The binding site on the regulatory protein RecX from Aquirufa posed a problem of mixed chemistry. Its largely helical surface set aromatic and aliphatic side chains among many lysines and arginines, with acidic residues in between. A binder facing such a surface has to cover greasy patches while paying for any water it strips from the charges beside them.

The target sequence: MKSEVLQKLARYCAYQERCKWEIQVKMDSFLVLPEDQQAYLDWLEDNNYLNQERFARLFVRSKFNQKSWGRNKIKFELKRLQVSDALVQTALSELRELPYESTLESMLNEKFKHLKDLNDWAKKQKCYQYAMRKGFEPDLISLYIQQLN

The starting binder, a nanobody of 124 residues: ELQLVESGGGLVQAGGSLTVSCAASGRDFSFFDLGWSRQAPGKERELVAGIEDDGSTRYADSVKGRFTISRDNAKNTLYLQMNSLKPEDTAMYYCAAKLRSISDEWILIDFAYWGQGTQVTVSG

Predicted starting complex, target first:
């Protein structure tokens, strides 16, 4: 392993929590051969620069707080980042400590309030699709849509 | 391995318009947040525009109101429409990609894939 590459990777990880795939992509840009990459990943993990569970847990909290993503969107994006199914389920437990349902309710109320020139049924359909795109569960969305008056 | 190839650069008169594009291959473009950077002779590379998968955009102050970034994930193509071009816009323009991850900050260190660049020269 080259010391210069280790320093660049450590700085990359120190700037922001990174998942394994992000680090692999960065190593490709440093022209690290595929057969050499595992040694760098092991070093980063051994020195606590890389931790997939820590990344996944922070991802869940950050995307919920920053973008109001629901469970289904967060799960989908973590899987696209090649986080294992087991770690995705572990990380999703972070939502238990967050105001998940009240965030959905507030989001639906704000969306409904700002829709104009539509009957209530049309407004509720727009709200449903908006919350679906954010990744909230259909049954939970339907529950809170019934409360829009 | 995402591969990025820019095209559409050229010579244009001040006040004119030009569109540069970036074709991606090797991986699904939708995994990435995308950006354009530029490097003028003797200057450091700077990010000029960025676009997230959800269509959210950001621009450097020097190009805001004149440049428009857009993406077409179905065609694996990124665009930069440049209007009201100035001699100061003369630079090599680079397409860049980073994985959508935790931070929404737009800085050069986060970008891992880069194209070879396309030259834009603004005369007058």

All structures and effects on binding described here came from computation rather than experiment. Residues are numbered sequentially along each chain, not by an antibody scheme.

In the starting model, most contacts came from the binder's third complementarity-determining loop, CDR3, with others from CDR1 and CDR2. Each mutant was built on and compared with the reference, meaning the best design up to that point, initially the starting nanobody.

## Mutant 1: p.Phe31Tyr

The calculation was indifferent to p.Phe31Tyr, and the reference stayed. In CDR1, Phe31 had rested against target Trp21 and Arg80. Tyrosine, the same ring with a hydroxyl added, retained only the Arg80 contact, at no evident cost.

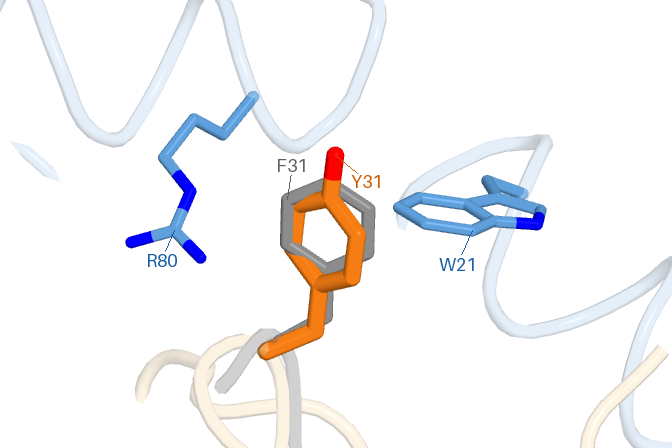
p.Phe31Tyr beside target Trp21 and Arg80, with the old side chain in gray, the new one in orange and target residues in blue. Dashes in these pictures mark polar contacts in a single prediction; only those that persist from model to model count as bonds in the text.

## Mutant 2: p.Ile109Gln

The CDR3 replacement p.Ile109Gln was neither favored nor disfavored, and was not kept. Glutamine gave up isoleucine's packing against target Arg11 and Tyr12, and binder Ala112 lost touch with target Lys26. The backbone hydrogen bond from position 109 to Lys26 survived, suggesting that the side-chain packing was dispensable.

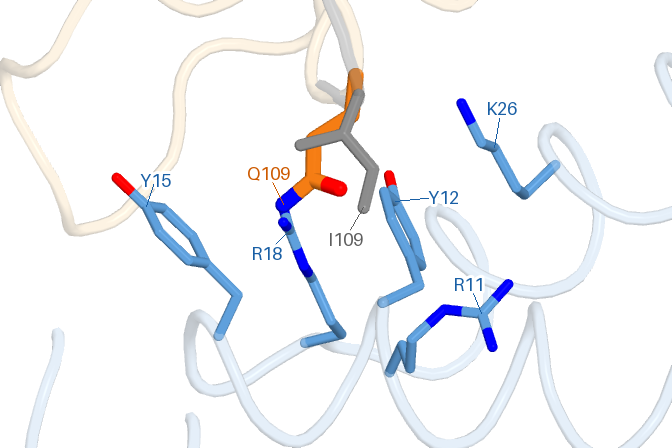
p.Ile109Gln with target Arg11, Tyr12 and Lys26.

## Mutant 3: p.Phe111Glu

The calculation strongly disfavored p.Phe111Glu. Binder Phe111 had hydrogen-bonded to target Lys26 through its backbone, and the mutant could not be placed reliably on RecX. Glutamate has the same backbone, so that contact did not explain the result. The ring may have helped to hold CDR3 in shape.

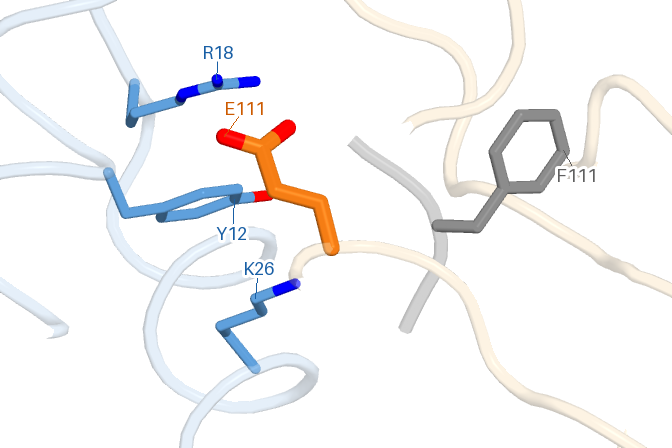
p.Phe111Glu laid onto the reference pose, near target Tyr12, Arg18 and Lys26.

## Mutant 4: p.Arg27Leu/p.Asp110Leu

The pair p.Arg27Leu/p.Asp110Leu was heavily disfavored and gave no trustworthy complex. In the reference, CDR1's Arg27 lay against target Trp21, while CDR3's Asp110 formed a salt bridge with target Arg18. Leucine cannot supply that charge pairing, a plausible cost, but the effects of the two replacements could not be separated.

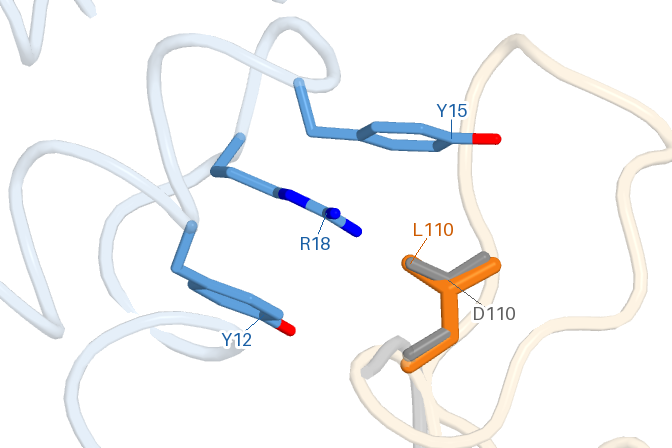
p.Asp110Leu superimposed on the reference pose, with target Tyr12, Tyr15 and Arg18.

## Mutant 5: p.Ile109Asp

With p.Ile109Asp the calculation showed no preference, leaving the reference unchanged. Aspartate lost the packing against target Arg11 and Tyr12, kept the backbone bond to target Lys26 and added a salt bridge to it. Hydrophobic, neutral polar and acidic side chains had now fared alike, as expected if this position worked mainly through its backbone.

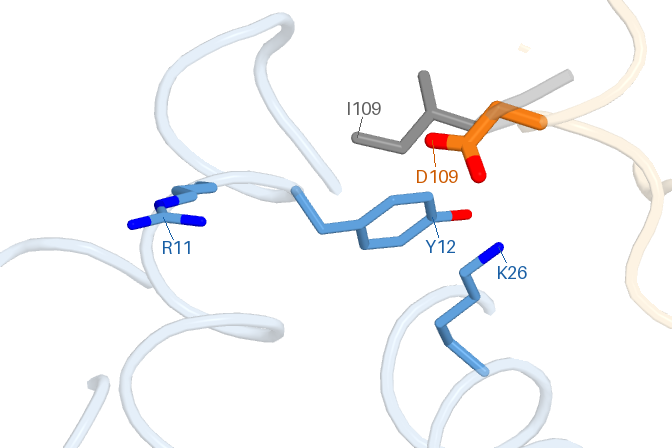
p.Ile109Asp among target Arg11, Tyr12 and Lys26.

## Mutant 6: p.Ser101Lys/p.Ala112Val

Together, p.Ser101Lys/p.Ala112Val were strongly disfavored, and the binder's placement became uncertain. Within CDR3, Ser101 had made a backbone hydrogen bond to target Lys63, and Ala112 had nestled against target Val25 and Lys26. A positive charge near Lys63 or extra bulk at position 112 could each have been responsible.

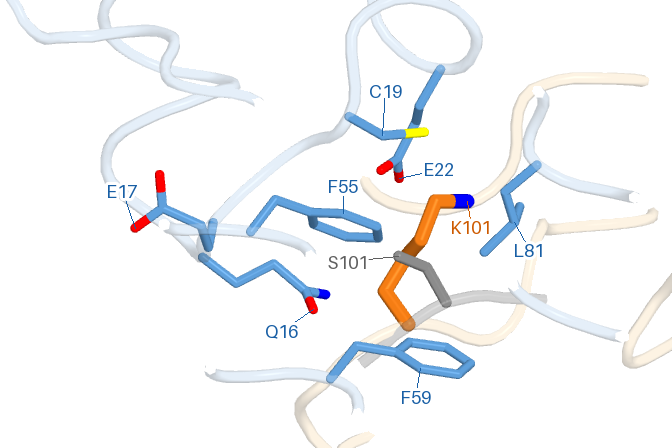
p.Ser101Lys with target residues including Gln16, Glu17, Glu22 and Phe59.

## Mutant 7: p.Phe31Tyr/p.Glu105Met

The calculation favored p.Phe31Tyr/p.Glu105Met, which became the reference. Binder Tyr31 lay against target Trp21 and Arg80, as phenylalanine had. In CDR3, Met105 gave up glutamate's hydrogen bond to target Tyr15 and found no lasting partner. Other contacts disappeared too, including the backbone bond from binder Ser30 to Arg80, while binder Ser101 gained packing against target Glu22.

Since p.Phe31Tyr alone had been neutral, the gain probably came from p.Glu105Met or from the combination. The contacts offered no clear reason for it.

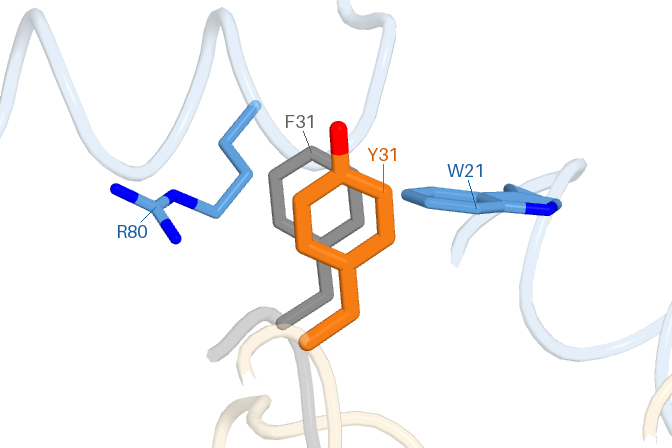
p.Phe31Tyr in the double mutant, beside target Trp21 and Arg80.

## Mutant 8: p.Ile102Val

The CDR3 replacement p.Ile102Val was favored and carried forward. Valine, one carbon smaller, still covered the hydrophobic patch of target Phe55, Leu58 and Phe59. Where isoleucine had pressed against target Gln16, the backbone now hydrogen-bonded to both Gln16 and target Lys63, so the smaller side chain may have let the loop seat better. In CDR1, Arg27 gained a salt bridge to target Asp28, and Ser30 recovered its bond to target Arg80.

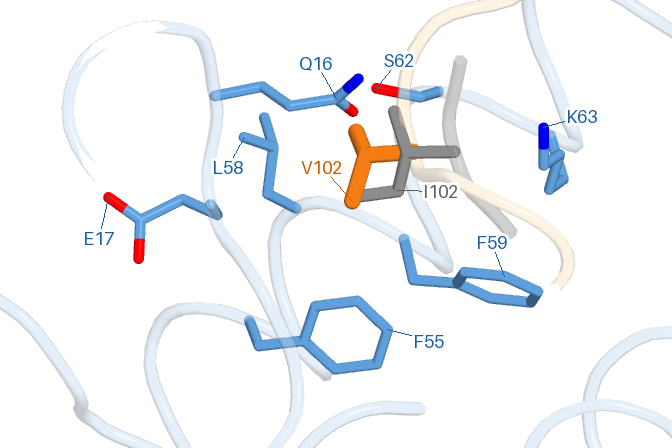
p.Ile102Val with target Gln16, Phe55, Leu58, Phe59 and Lys63.

## Mutant 9: p.Arg100His/p.Val102Pro

The combination p.Arg100His/p.Val102Pro was disfavored by a wide margin. Binder Arg100 had stretched along target Phe59, Lys63 and Trp69 and formed a salt bridge with target Glu77. Histidine reached only Phe59 and Glu77, with a hydrogen bond replacing the bridge. Binder Pro102 still covered the hydrophobic patch but lost the backbone bonds to target Gln16 and Lys63, perhaps partly because proline has no amide hydrogen. Either replacement could have caused the drop.

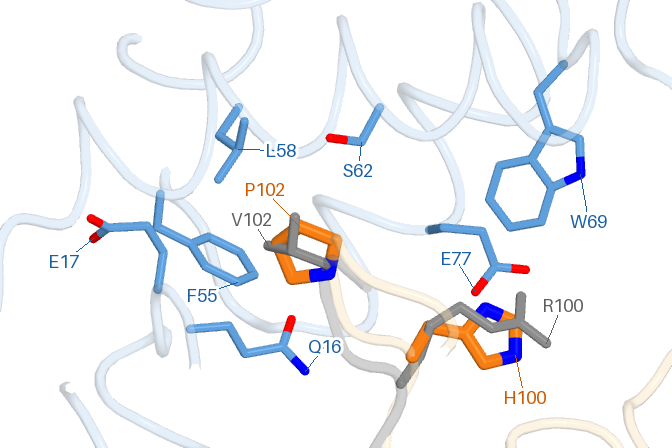
p.Arg100His/p.Val102Pro with target Gln16, Phe55, Leu58, Trp69 and Glu77.

## Mutant 10: p.Arg100Asn

The calculation disfavored p.Arg100Asn. Asparagine touched target Phe59 and hydrogen-bonded to target Lys63, but reached neither Trp69 nor Glu77 on RecX. Binder Val102 and Asp104 also lost their polar links to Lys63. Arginine's length and charge apparently outweighed its proximity to the like charges of target Lys73 and Arg80.

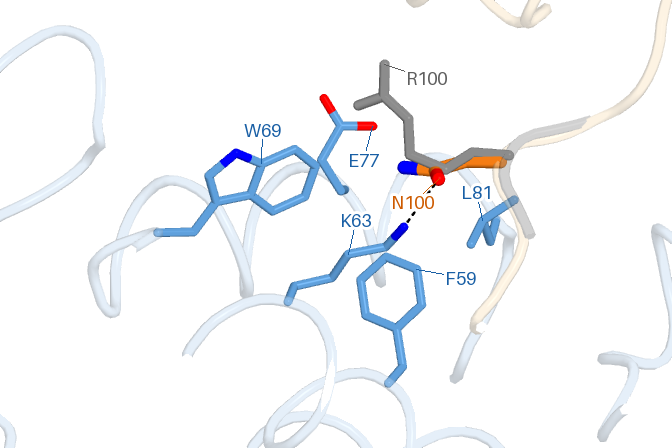
p.Arg100Asn among target Phe59, Lys63, Trp69 and Glu77.

## Mutant 11: p.Ala112Lys

Strongly disfavored was how p.Ala112Lys fared.

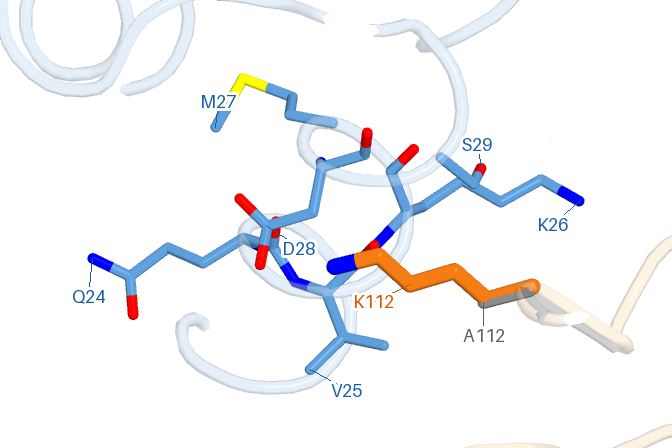
p.Ala112Lys laid onto the reference pose, beside target Val25, Lys26, Asp28 and Ser29.

## Mutant 12: p.Ala112Thr

The smaller replacement p.Ala112Thr was also disfavored, though less severely than lysine, which had yielded no dependable complex. In the reference, binder Ala112 sat against target Val25 and Lys26 and made a backbone hydrogen bond to target Ser29. Threonine preserved the packing but lost that bond. Further along CDR3, Arg100 came away from target Phe59 and Lys63. A branched side chain may have shifted the loop, whereas lysine would have brought still more bulk and a positive charge next to Lys26.

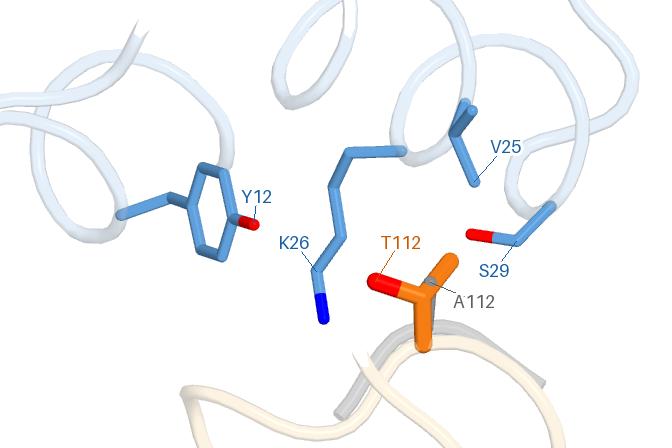
p.Ala112Thr with target Tyr12, Val25, Lys26 and Ser29.

## Mutant 13: p.Asp104Ser

The calculation heavily disfavored p.Asp104Ser. This CDR3 aspartate had formed a salt bridge with target Lys63 and engaged target Gln66 through packing and a backbone hydrogen bond. Serine merely grazed Gln66. Salt bridges from binder Arg27 and Asp53 vanished as well, and a new one between binder Asp54 and target Lys67 evidently did not compensate. A carboxylate seemed well suited to this lysine-bearing stretch of RecX.

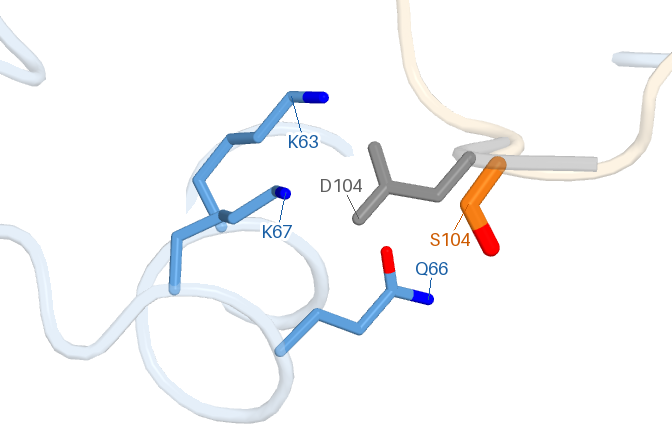
p.Asp104Ser beside target Lys63, Gln66 and Lys67.

## Mutant 14: p.Ala112Gln

The replacement p.Ala112Gln was strongly disfavored. Glutamine stayed against target Val25 and reached target Tyr12 with a hydrogen bond, but surrendered alanine's contacts with target Lys26 and Ser29. Binder Arg27 and Asp53 lost their salt bridges, suggesting that making room for the longer side chain disturbed other loops.

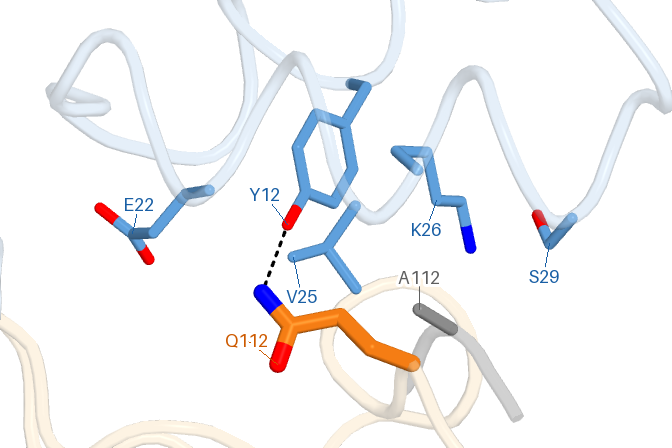
p.Ala112Gln among target Tyr12, Val25, Lys26 and Ser29.

## Mutant 15: p.Ala112His

With p.Ala112His, the mutant was again disfavored by a large margin. Histidine behaved like glutamine, bonding to target Tyr12 and touching target Val25 while losing Lys26 and Ser29. The same salt bridges broke elsewhere. Every larger residue tried at position 112 had fared worse, whatever its chemistry, which pointed to limited space.

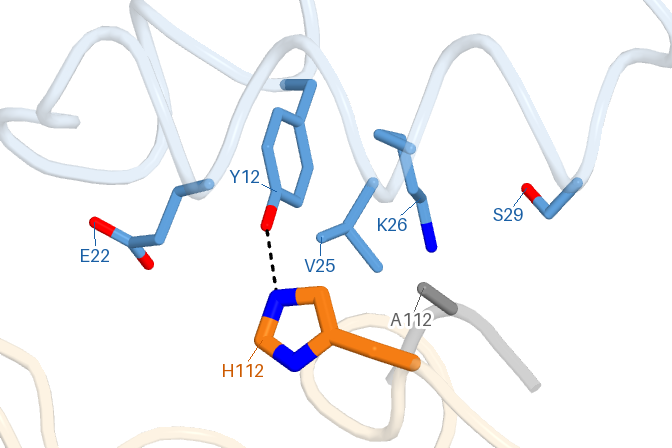
p.Ala112His with target Tyr12, Val25, Lys26 and Ser29.

## Mutant 16: p.Ser101Tyr

The calculation disfavored p.Ser101Tyr. Tyrosine kept the backbone bond to target Lys63 and added packing against target Lys67, Trp69 and Glu77, but forfeited serine's hydrogen bond to target Glu22. In CDR1, Ser30 lost its bond to target Arg80, and Tyr31 exchanged target Trp21 for Arg80. The added surface apparently did not repay the lost bonds and rearrangement.

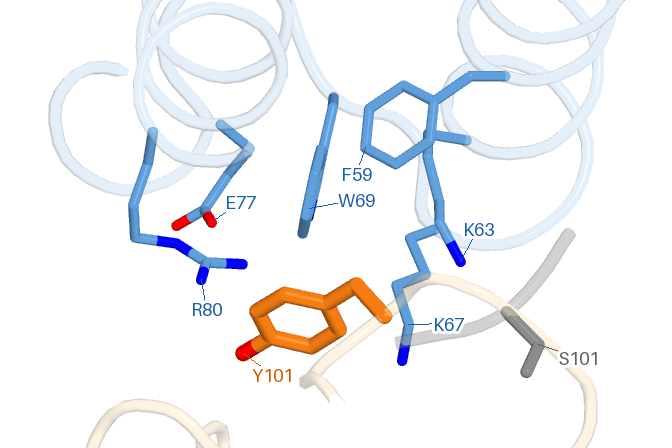
p.Ser101Tyr near target Lys63, Lys67, Trp69 and Glu77, with the old binder laid onto the new pose.

## Mutant 17: p.Ser30Tyr

The CDR1 replacement p.Ser30Tyr came out about level with the reference and was not retained. Both residues bonded to target Arg80 through the backbone, which may explain the tolerance. Binder Arg27 lost its bridge to target Asp28, and binder Arg100 left target Trp69 and the like charge of target Lys73, with little net effect.

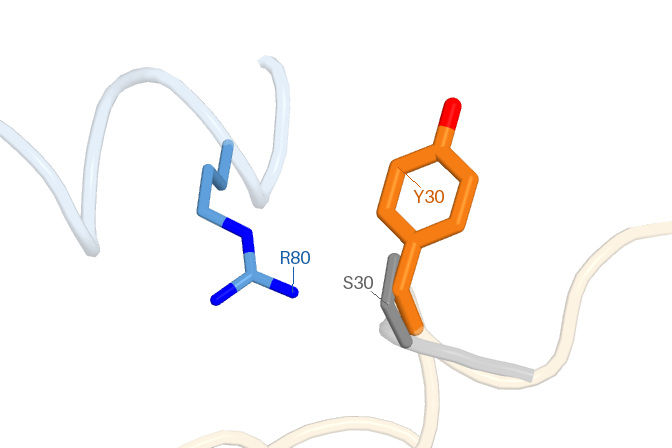
p.Ser30Tyr beside target Arg80.

## Mutant 18: p.Asp53Ser

The calculation favored p.Asp53Ser, making it the reference. In CDR2, Asp53 had formed a salt bridge with target Arg80 but also sat near the negative charge of target Glu77. Serine only brushed the two. Binder Asp54 gained a salt bridge to target Lys73, though it too approached Glu77, and binder Tyr31 settled against Arg80. Relief of repulsion at position 53, together with these new contacts, may have outweighed the lost bridge.

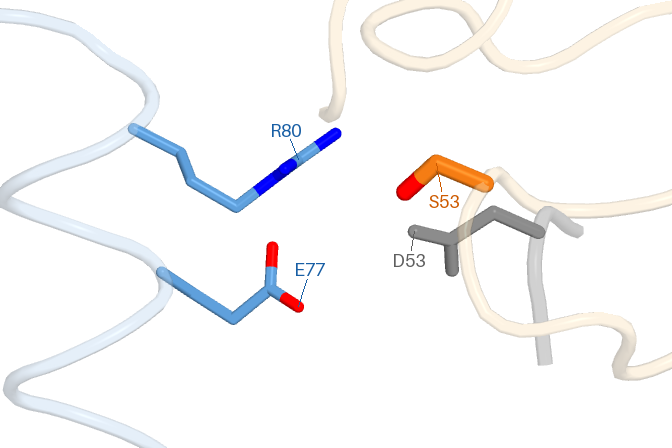
p.Asp53Ser with target Glu77 and Arg80.

## What the predictions favored

The best design carried p.Phe31Tyr/p.Asp53Ser/p.Ile102Val/p.Glu105Met. The calculation strongly favored it over the starting nanobody and predicted its interface with confidence.

Its sequence: ELQLVESGGGLVQAGGSLTVSCAASGRDFSYFDLGWSRQAPGKERELVAGIESDGSTRYADSVKGRFTISRDNAKNTLYLQMNSLKPEDTAMYYCAAKLRSVSDMWILIDFAYWGQGTQVTVSG

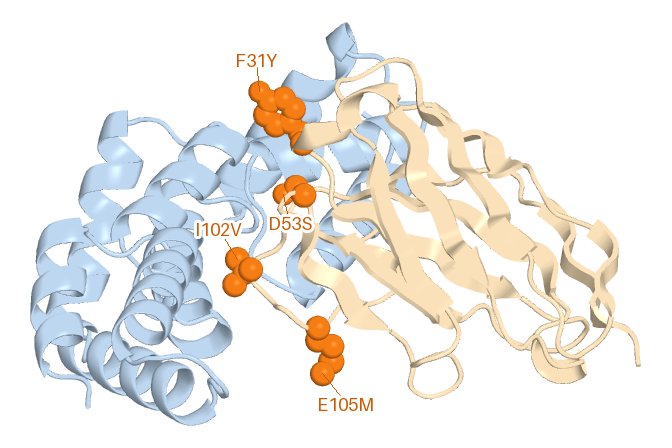
The whole final complex, with RecX in pale blue, the binder in pale orange and the side chains that differ from the start as orange spheres.

The predictions favored an interface carried by CDR3. At binder position 102, valine covered target Phe55, Leu58 and Phe59 while leaving its backbone able to hydrogen-bond. Around it, the preferred residues were a long, positive arginine at 100 for target Glu77, a small serine at 101 for target Glu22, and an acidic aspartate at 104 for target Lys63 and Lys67. Further along, position 112 did best as alanine against target Val25 and Lys26, and 111 preferred phenylalanine to glutamate. Binder Asp110, paired with target Arg18, also looked worth keeping, although it was replaced only in a double mutant.

Binder positions 30, 31 and 109 tolerated the alternatives tried. Neutral serine was preferred to aspartate at 53, and methionine to glutamate at 105, at least alongside Tyr31. The predictions argued against adding bulk at 101 or 112 and against trading the charged residues at 100 or 104 for shorter, neutral ones, even when the mutant picked up fresh contacts in return.